The target is a putative glucuronosyltransferase from Klebsiella pneumoniae, possibly a single domain of it.

Target sequence: MSTPLVSVILPAFNAEMFLRESISSILNQSLKNIELVIINDGSTDSTEDIIKSFSDNRIVYLKNTINLGIIKTLNKGIDNAKGKYIARMDADDISMAK

Starting nanobody, numbered sequentially rather than by an antibody scheme: EVQLVESGGGLVQPGGSLRLSCAASGVTFDHYVMGWFRQAPGKGREFVATHLEIFGLGRTNYADSVKGRFTISRDNAGNSVYLQMNSLRAEDTAVYYCLFEDLEGGDGPTGIEYWGQGTQVTVSS

Modelled complex:
Amino acid sequence: MSTPLVSVILPAFNAEMFLRESISSILNQSLKNIELVIINDGSTDSTEDIIKSFSDNRIVYLKNTINLGIIKTLNKGIDNAKGKYIARMDADDISMAK
Amino acid sequence: EVQLVESGGGLVQPGGSLRLSCAASGVTFDHYVMGWFRQAPGKGREFVATHLEIFGLGRTNYADSVKGRFTISRDNAGNSVYLQMNSLRAEDTAVYYCLFEDLEGGDGPTGIEYWGQGTQVTVSS
Repeated sequence: MSTPLVSVILPAFNAEMFLRESISSILNQSLKNIELVIINDGSTDSTEDIIKSFSDNRIVYLKNTINLGIIKTLNKGIDNAKGKYIARMDADDISMAK
Repeated sequence: EVQLVESGGGLVQPGGSLRLSCAASGVTFDHYVMGWFRQAPGKGREFVATHLEIFGLGRTNYADSVKGRFTISRDNAGNSVYLQMNSLRAEDTAVYYCLFEDLEGGDGPTGIEYWGQGTQVTVSS
């Protein structure tokens, strides 16, 4: 994949209730030139399994061994982002699917 | 076709205020960046403030030199962006350019950029 225009930063902690729909809605947007940086912040539910169920090559999966909190998780995502623009999304932003 | 029309520049004393406007036509407000850059004589174009709109969510960013003094906003009709400039200083003197960047039109690291012709802001006693 060439250098993406936008890095979408998606922190996830115990997000099994919303995460599949959130990932799907982001990947289905008309803006295709993205990387989706998903950071699993030490989840203990099905969050990791949901993330790994997607085969889209725009996904960049990062994992914290334990829950480090939203600030450290966002910074890890930003430090690994390659896009010209960085956009934070939360797992419950399901209404973005249009 | 895309057209950007800046207005609101002028001469103002230090400590004063100005409000810049940028009216955009021919654009689609889906996934975009809209904002302001400035260029002082003999210097390169400098980032001032942007509104990034992606997935229906807006985000603003400011240069450190203007934080707390400048505010970017967009009207609900979506055709204009504004830069409210307060507590103006001599170093804010520059030509201010409106940017619109269509993020869907680009291929690779940059979208399709559209620039206005600029409006002069002069801060002088």

All structures and binding outcomes here are computer predictions, not measurements.

The first round replaces E with L at position 101 and E with I at position 104, both in the binder's CDR3. Predicted binding is greatly reduced. E101 had formed a salt bridge with target K84 and a hydrogen bond with target Y85, and E104 a hydrogen bond with target S30. Aliphatic side chains can make none of these, which may be why the variant has no reliable placement. The starting design remains the parent sequence.

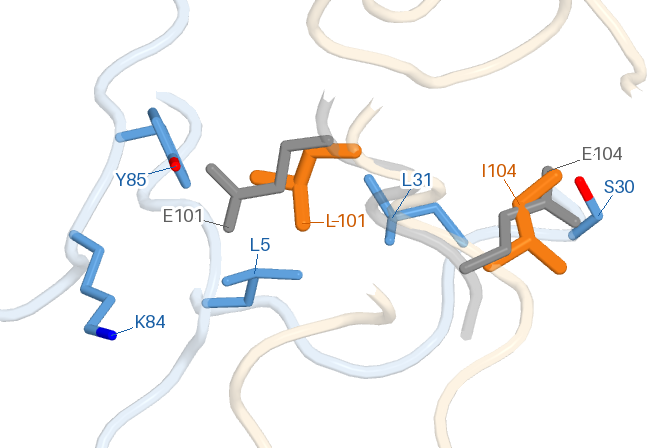
E to L at position 101 and E to I at position 104 near target S30, K84 and Y85, with old side chains gray, new ones orange and target residues blue. Here and below, any dashes link polar atoms that lie close in one sampled model; the text counts only contacts that most of the models share.

Round two changes F to N at position 55 in CDR2 and E to D at position 101, for a predicted loss. F55 had rested against target V8, I26, Q29 and M89. No dependable complex emerges, so either a polar group on this mostly hydrophobic patch or a shorter reach toward target K84 could be responsible.

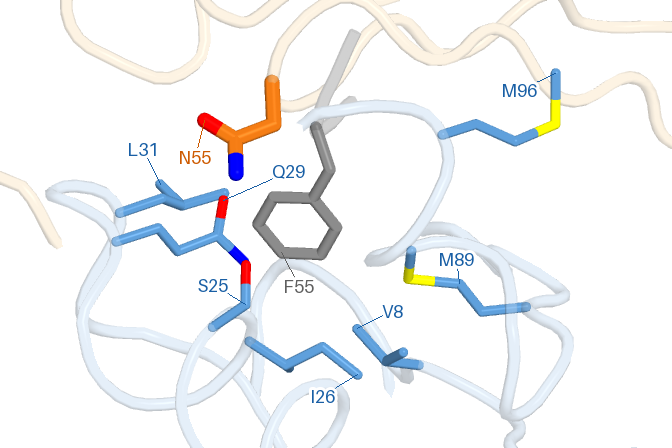
F to N at position 55, near target V8, I26, Q29 and M89.

With R to D at position 59 in CDR2 and P to N at position 109 in CDR3, predicted binding is improved. D59 keeps the hydrogen bond to the backbone of target R88 and adds a salt bridge to its side chain, putting opposite charges where there were two positive ones. Position 109 trades packing on target T3 for a backbone hydrogen bond to target N33, and binder T60 gains one to target R88. Either replacement may contribute, and both enter the parent sequence.

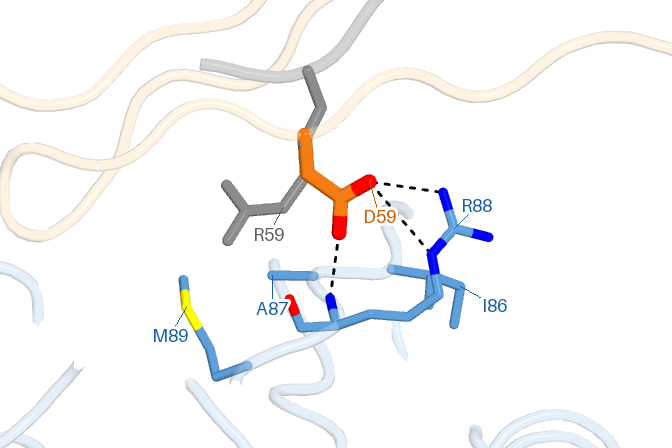
R to D at position 59, beside target A87 and R88.

Round four makes D to E at position 59 and L to I at position 103 in CDR3. A large predicted loss follows, and the binding geometry is uncertain. The longer acid may fit target R88 poorly, or the branching of isoleucine may disturb the packing that L103 had with target L5, L31 and Y85.

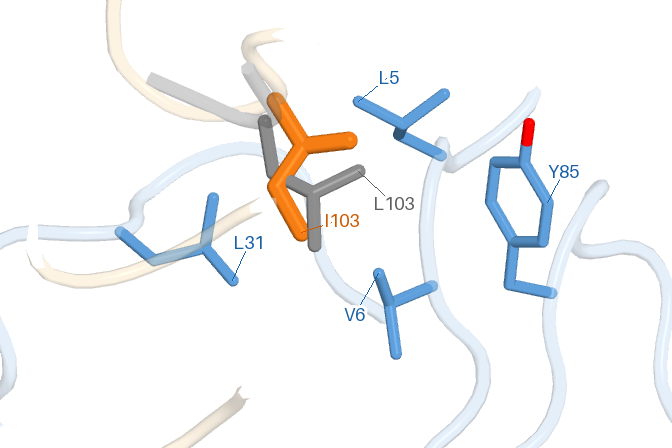
L to I at position 103, among target L5, V6, L31 and Y85.

A single CDR3 replacement, D to H at position 107, reduces predicted binding. Neither residue holds a lasting contact with the target, so the effect is probably indirect. Nearby, binder N109 gives up its bond to target N33 and touches target T3, while binder E104 stops packing against target S30.

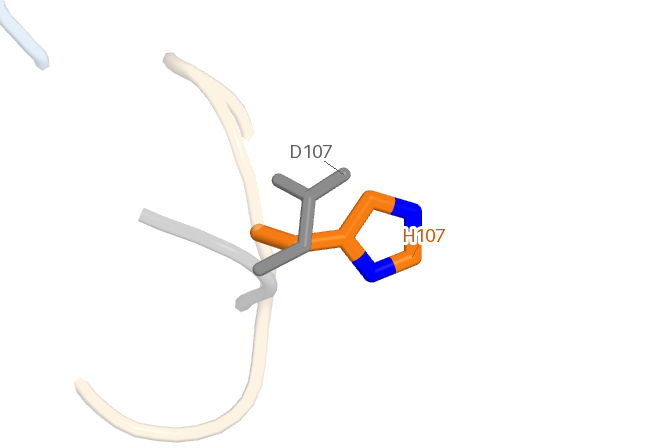
D to H at position 107, with no target residue close enough to draw.

Round six pairs I to V at position 54 with L to M at position 57, both in CDR2, and gives a predicted loss. I54 had pressed against target A87 and M89, whereas the smaller valine only grazes target L31 and A87. M57 keeps leucine's contact with target M89 but not with target D93. Thinner packing is a plausible cause.

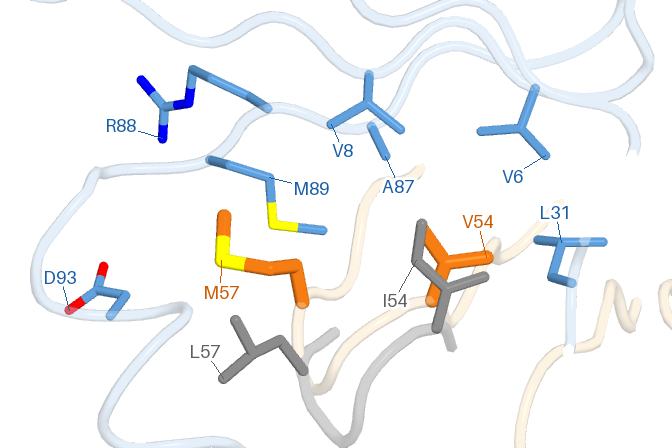
I to V at position 54 and L to M at position 57, near target L31, A87, M89 and D93.

Changing G to Y at position 111 in CDR3 sharply reduces predicted binding. The glycine had just brushed target L5, and the variant cannot be placed with confidence. There may be no room for a ring, or the loop may need glycine's flexibility.

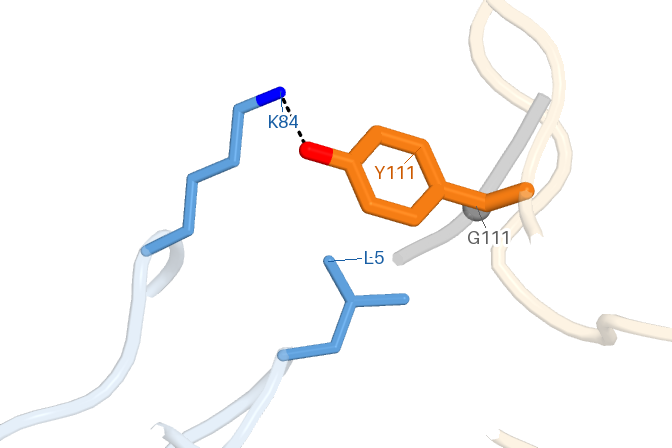
G to Y at position 111, near target L5 and K84.

Round eight, L to F at position 52 in CDR2, brings a large predicted loss. Leucine had sat against target A87. The model finds no convincing arrangement with phenylalanine, which suggests a space too tight for an aromatic ring.

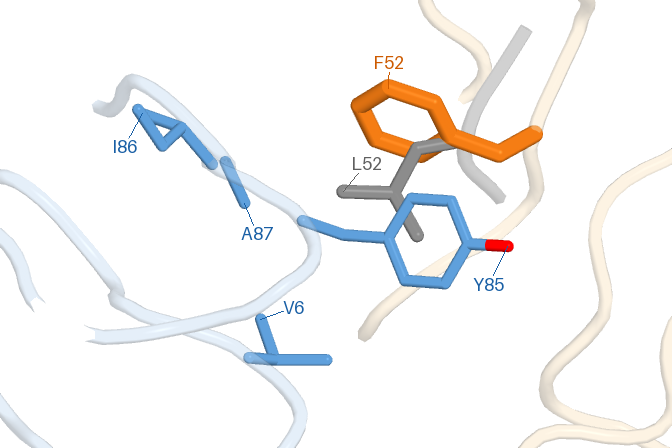
L to F at position 52, beside target V6, Y85 and A87.

Next come H to Y at position 31 in CDR1 and F to M at position 55, giving a predicted gain. Y31 keeps the contact with target L31 and adds a hydrogen bond to target Q29. The flexible, still hydrophobic M55 retains target I26, Q29 and M89 and exchanges target V8 for S25, while binder L52 now reaches target V6. The two replacements cannot be credited separately, and both join the parent sequence.

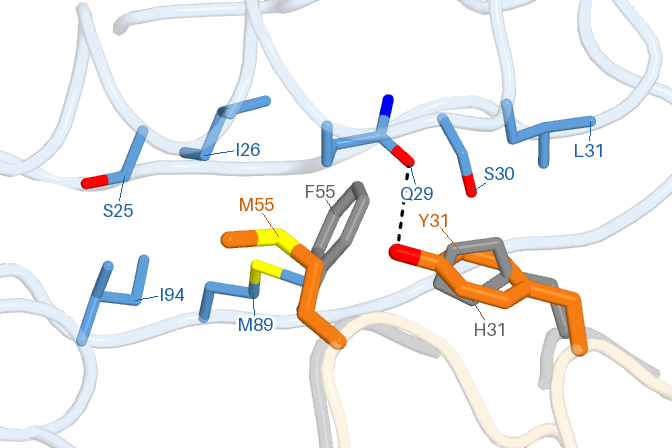
H to Y at position 31 and F to M at position 55, with target S25, I26, Q29, L31 and M89.

Round ten introduces L to Y at position 103 and E to L at position 113 in CDR3. Predicted binding is much reduced, with no trustworthy structure to inspect. Tyrosine may crowd the site formed by target L5, L31 and Y85, and leucine cannot keep the salt bridge from E113 to target K84.

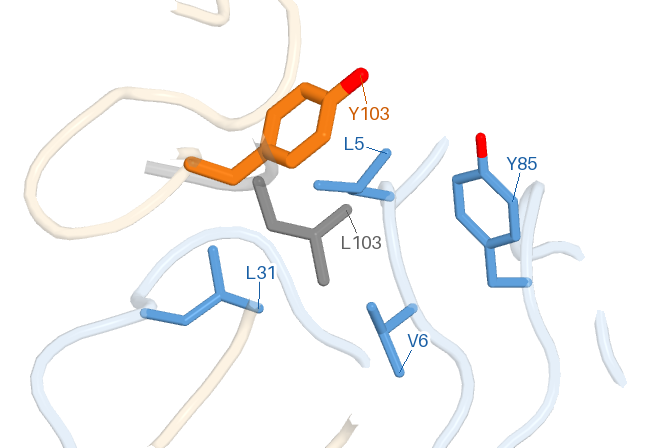
L to Y at position 103, among target L5, V6, L31 and Y85.

Combining L to V at position 103 with G to T at position 111 produces a large predicted loss. Of leucine's partners, target L5, L31 and Y85, valine only skims L31. T111 settles against target L5, but the binder shifts: its Y31 loses target Q29 and L31, and its L57 loses target M89. New contacts from binder Y32 and T50 apparently do not compensate.

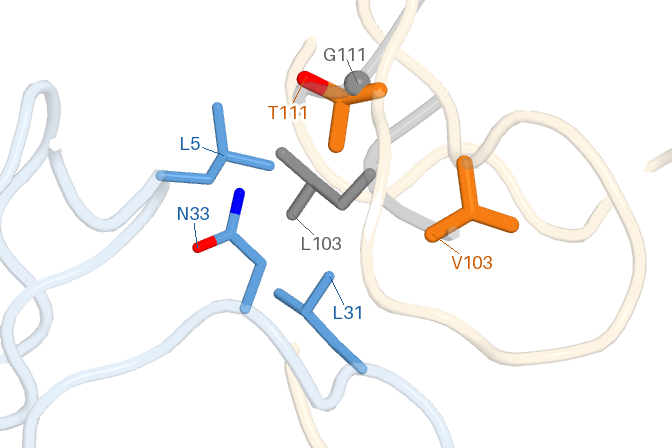
L to V at position 103 and G to T at position 111 near target L5, L31 and N33, with the old binder laid onto the new pose.

In round twelve, L to I at position 52 improves predicted binding. Both isomers lie against target V6 and A87, so the contacts do not explain the gain, though a subtle difference in fit might. I52 is carried into the parent sequence.

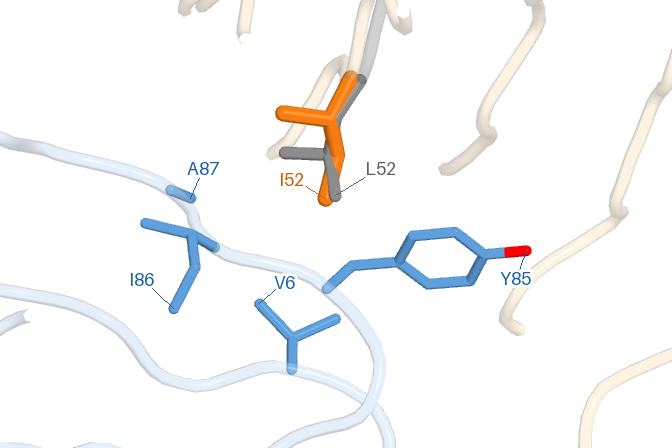
L to I at position 52, beside target V6 and A87.

After E to Q at position 104 and N to T at position 109, predicted binding is essentially unchanged. Q104 still hydrogen-bonds to target S30, which needs no charge, and T109 still reaches target N33 through a backbone hydrogen bond. The parent sequence keeps E104 and N109.

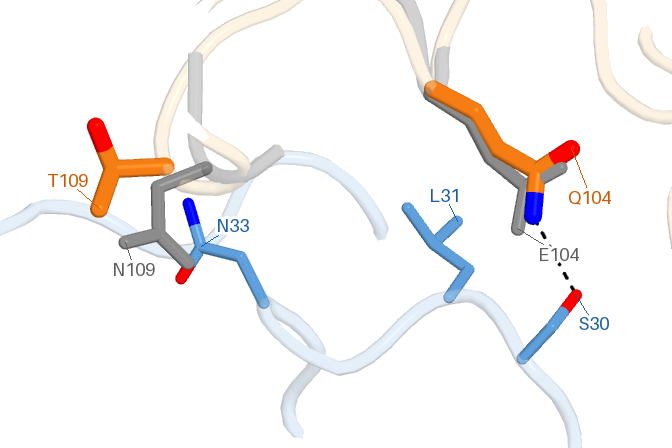
E to Q at position 104 and N to T at position 109, near target S30 and N33.

Round fourteen tries D to H at position 107 on the current parent sequence, and predicted binding stays about level. Again neither residue engages the target steadily, but this time no neighbouring contacts are lost, so the earlier penalty may depend on context. D107 stays.

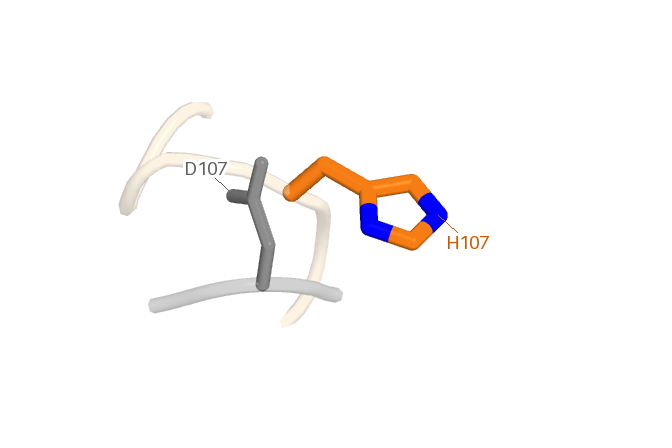
D to H at position 107, with no target residue within drawing range.

Replacing V with F at position 33 in CDR1 and I with R at position 54 causes a large predicted loss. V33 had leaned on target Y85, and I54 on target A87 and M89. The variant's placement is unresolved, but extra bulk at the first site or a charge on the nonpolar second could explain the result.

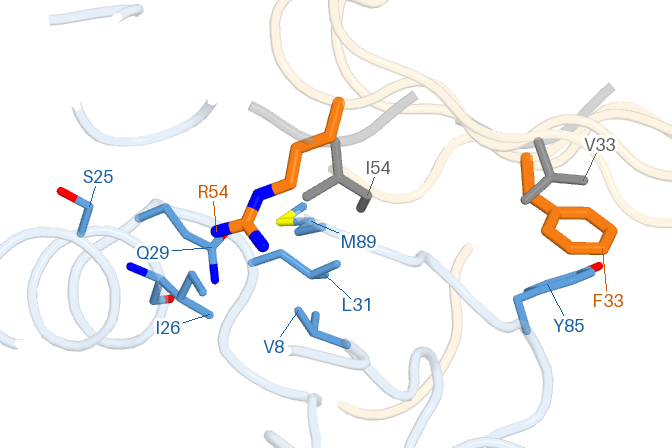
V to F at position 33 and I to R at position 54 near target I26, L31, Y85 and M89, with the variant laid onto the earlier design's pose.

Round sixteen makes I to L at position 54 and L to F at position 99 in CDR3, and predicted binding is reduced. Both positions keep their target partners, A87 and M89 for the first and Y85 for the second. Binder Y31 gains packing on target Q29, but binder M55 loses target M89, so the cost may lie in a displaced neighbour.

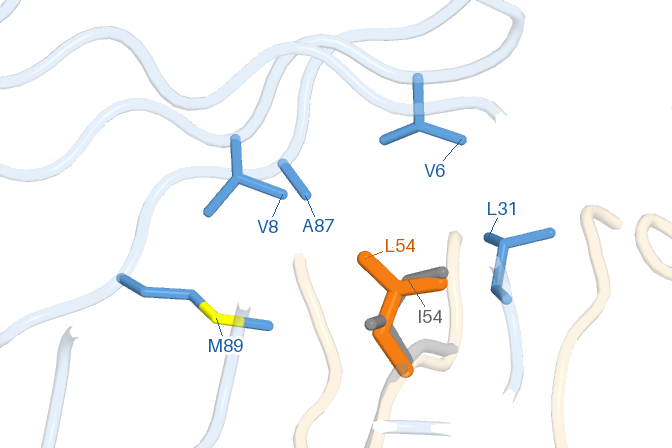
I to L at position 54, near target V6, A87 and M89.

Reverting I to L at position 52 and D to R at position 59 greatly reduces predicted binding. L52 touches target A87 but no longer target V6. R59 keeps the bond to the backbone of target R88, but its salt bridge is to target D93 instead. Binder T60 loses its bond to target R88, and binder L103 loses target V6. The new charge pair seems a poor substitute, although both replacements may share in the loss.

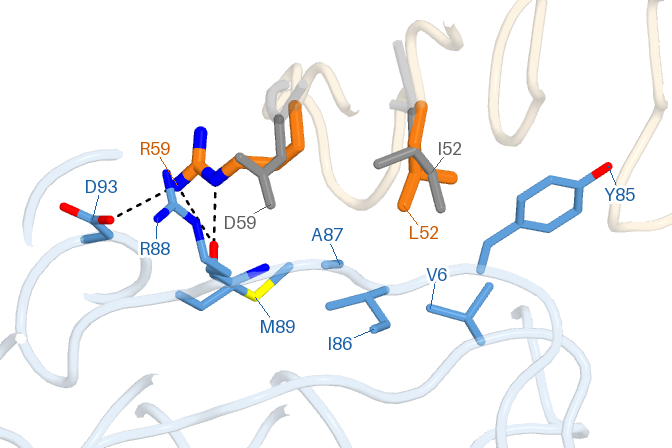
I to L at position 52 and D to R at position 59, with target V6, A87, R88 and D93.

The best design is the parent sequence from round twelve, carrying Y31, I52, M55, D59 and N109. It shows a large predicted gain over the start, and its interface is modelled with moderate confidence.

Final sequence: EVQLVESGGGLVQPGGSLRLSCAASGVTFDYYVMGWFRQAPGKGREFVATHIEIMGLGDTNYADSVKGRFTISRDNAGNSVYLQMNSLRAEDTAVYYCLFEDLEGGDGNTGIEYWGQGTQVTVSS

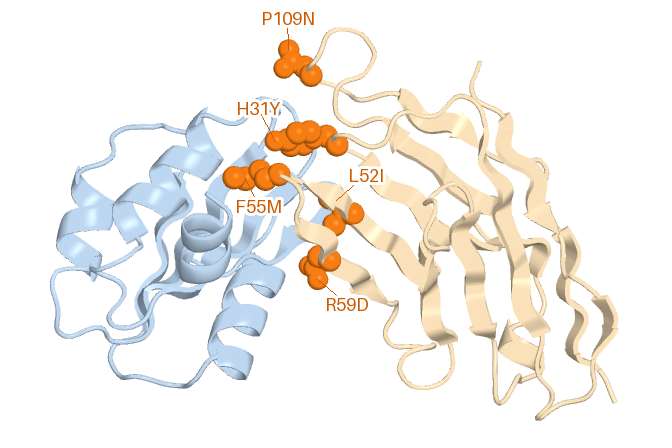
The whole final complex, with the target pale blue, the binder pale orange and side chains that differ from the start as orange spheres.

Against this target, the predictions favor closely fitted hydrophobic side chains flanked by acids. In CDR2, that means I52 against target V6 and A87, I54 against target A87 and M89, and a nonpolar residue such as M55 against target I26 and M89. Binder V33, L99 and L103 gather around target Y85, with L103 also covering target L5, V6 and L31. The favored acids are D59 facing target R88, and E101 and E113 facing target K84. Binder Y31 and E or Q at position 104 supply hydrogen bonds to target Q29 and S30, respectively, while position 109 accepts N or T.

The predictions most directly disfavor F at position 52 and Y at position 111. They also argue against reshaping I54 or L103, putting a polar residue at position 55, or altering the three salt-bridging acids, though that evidence comes entirely from paired replacements.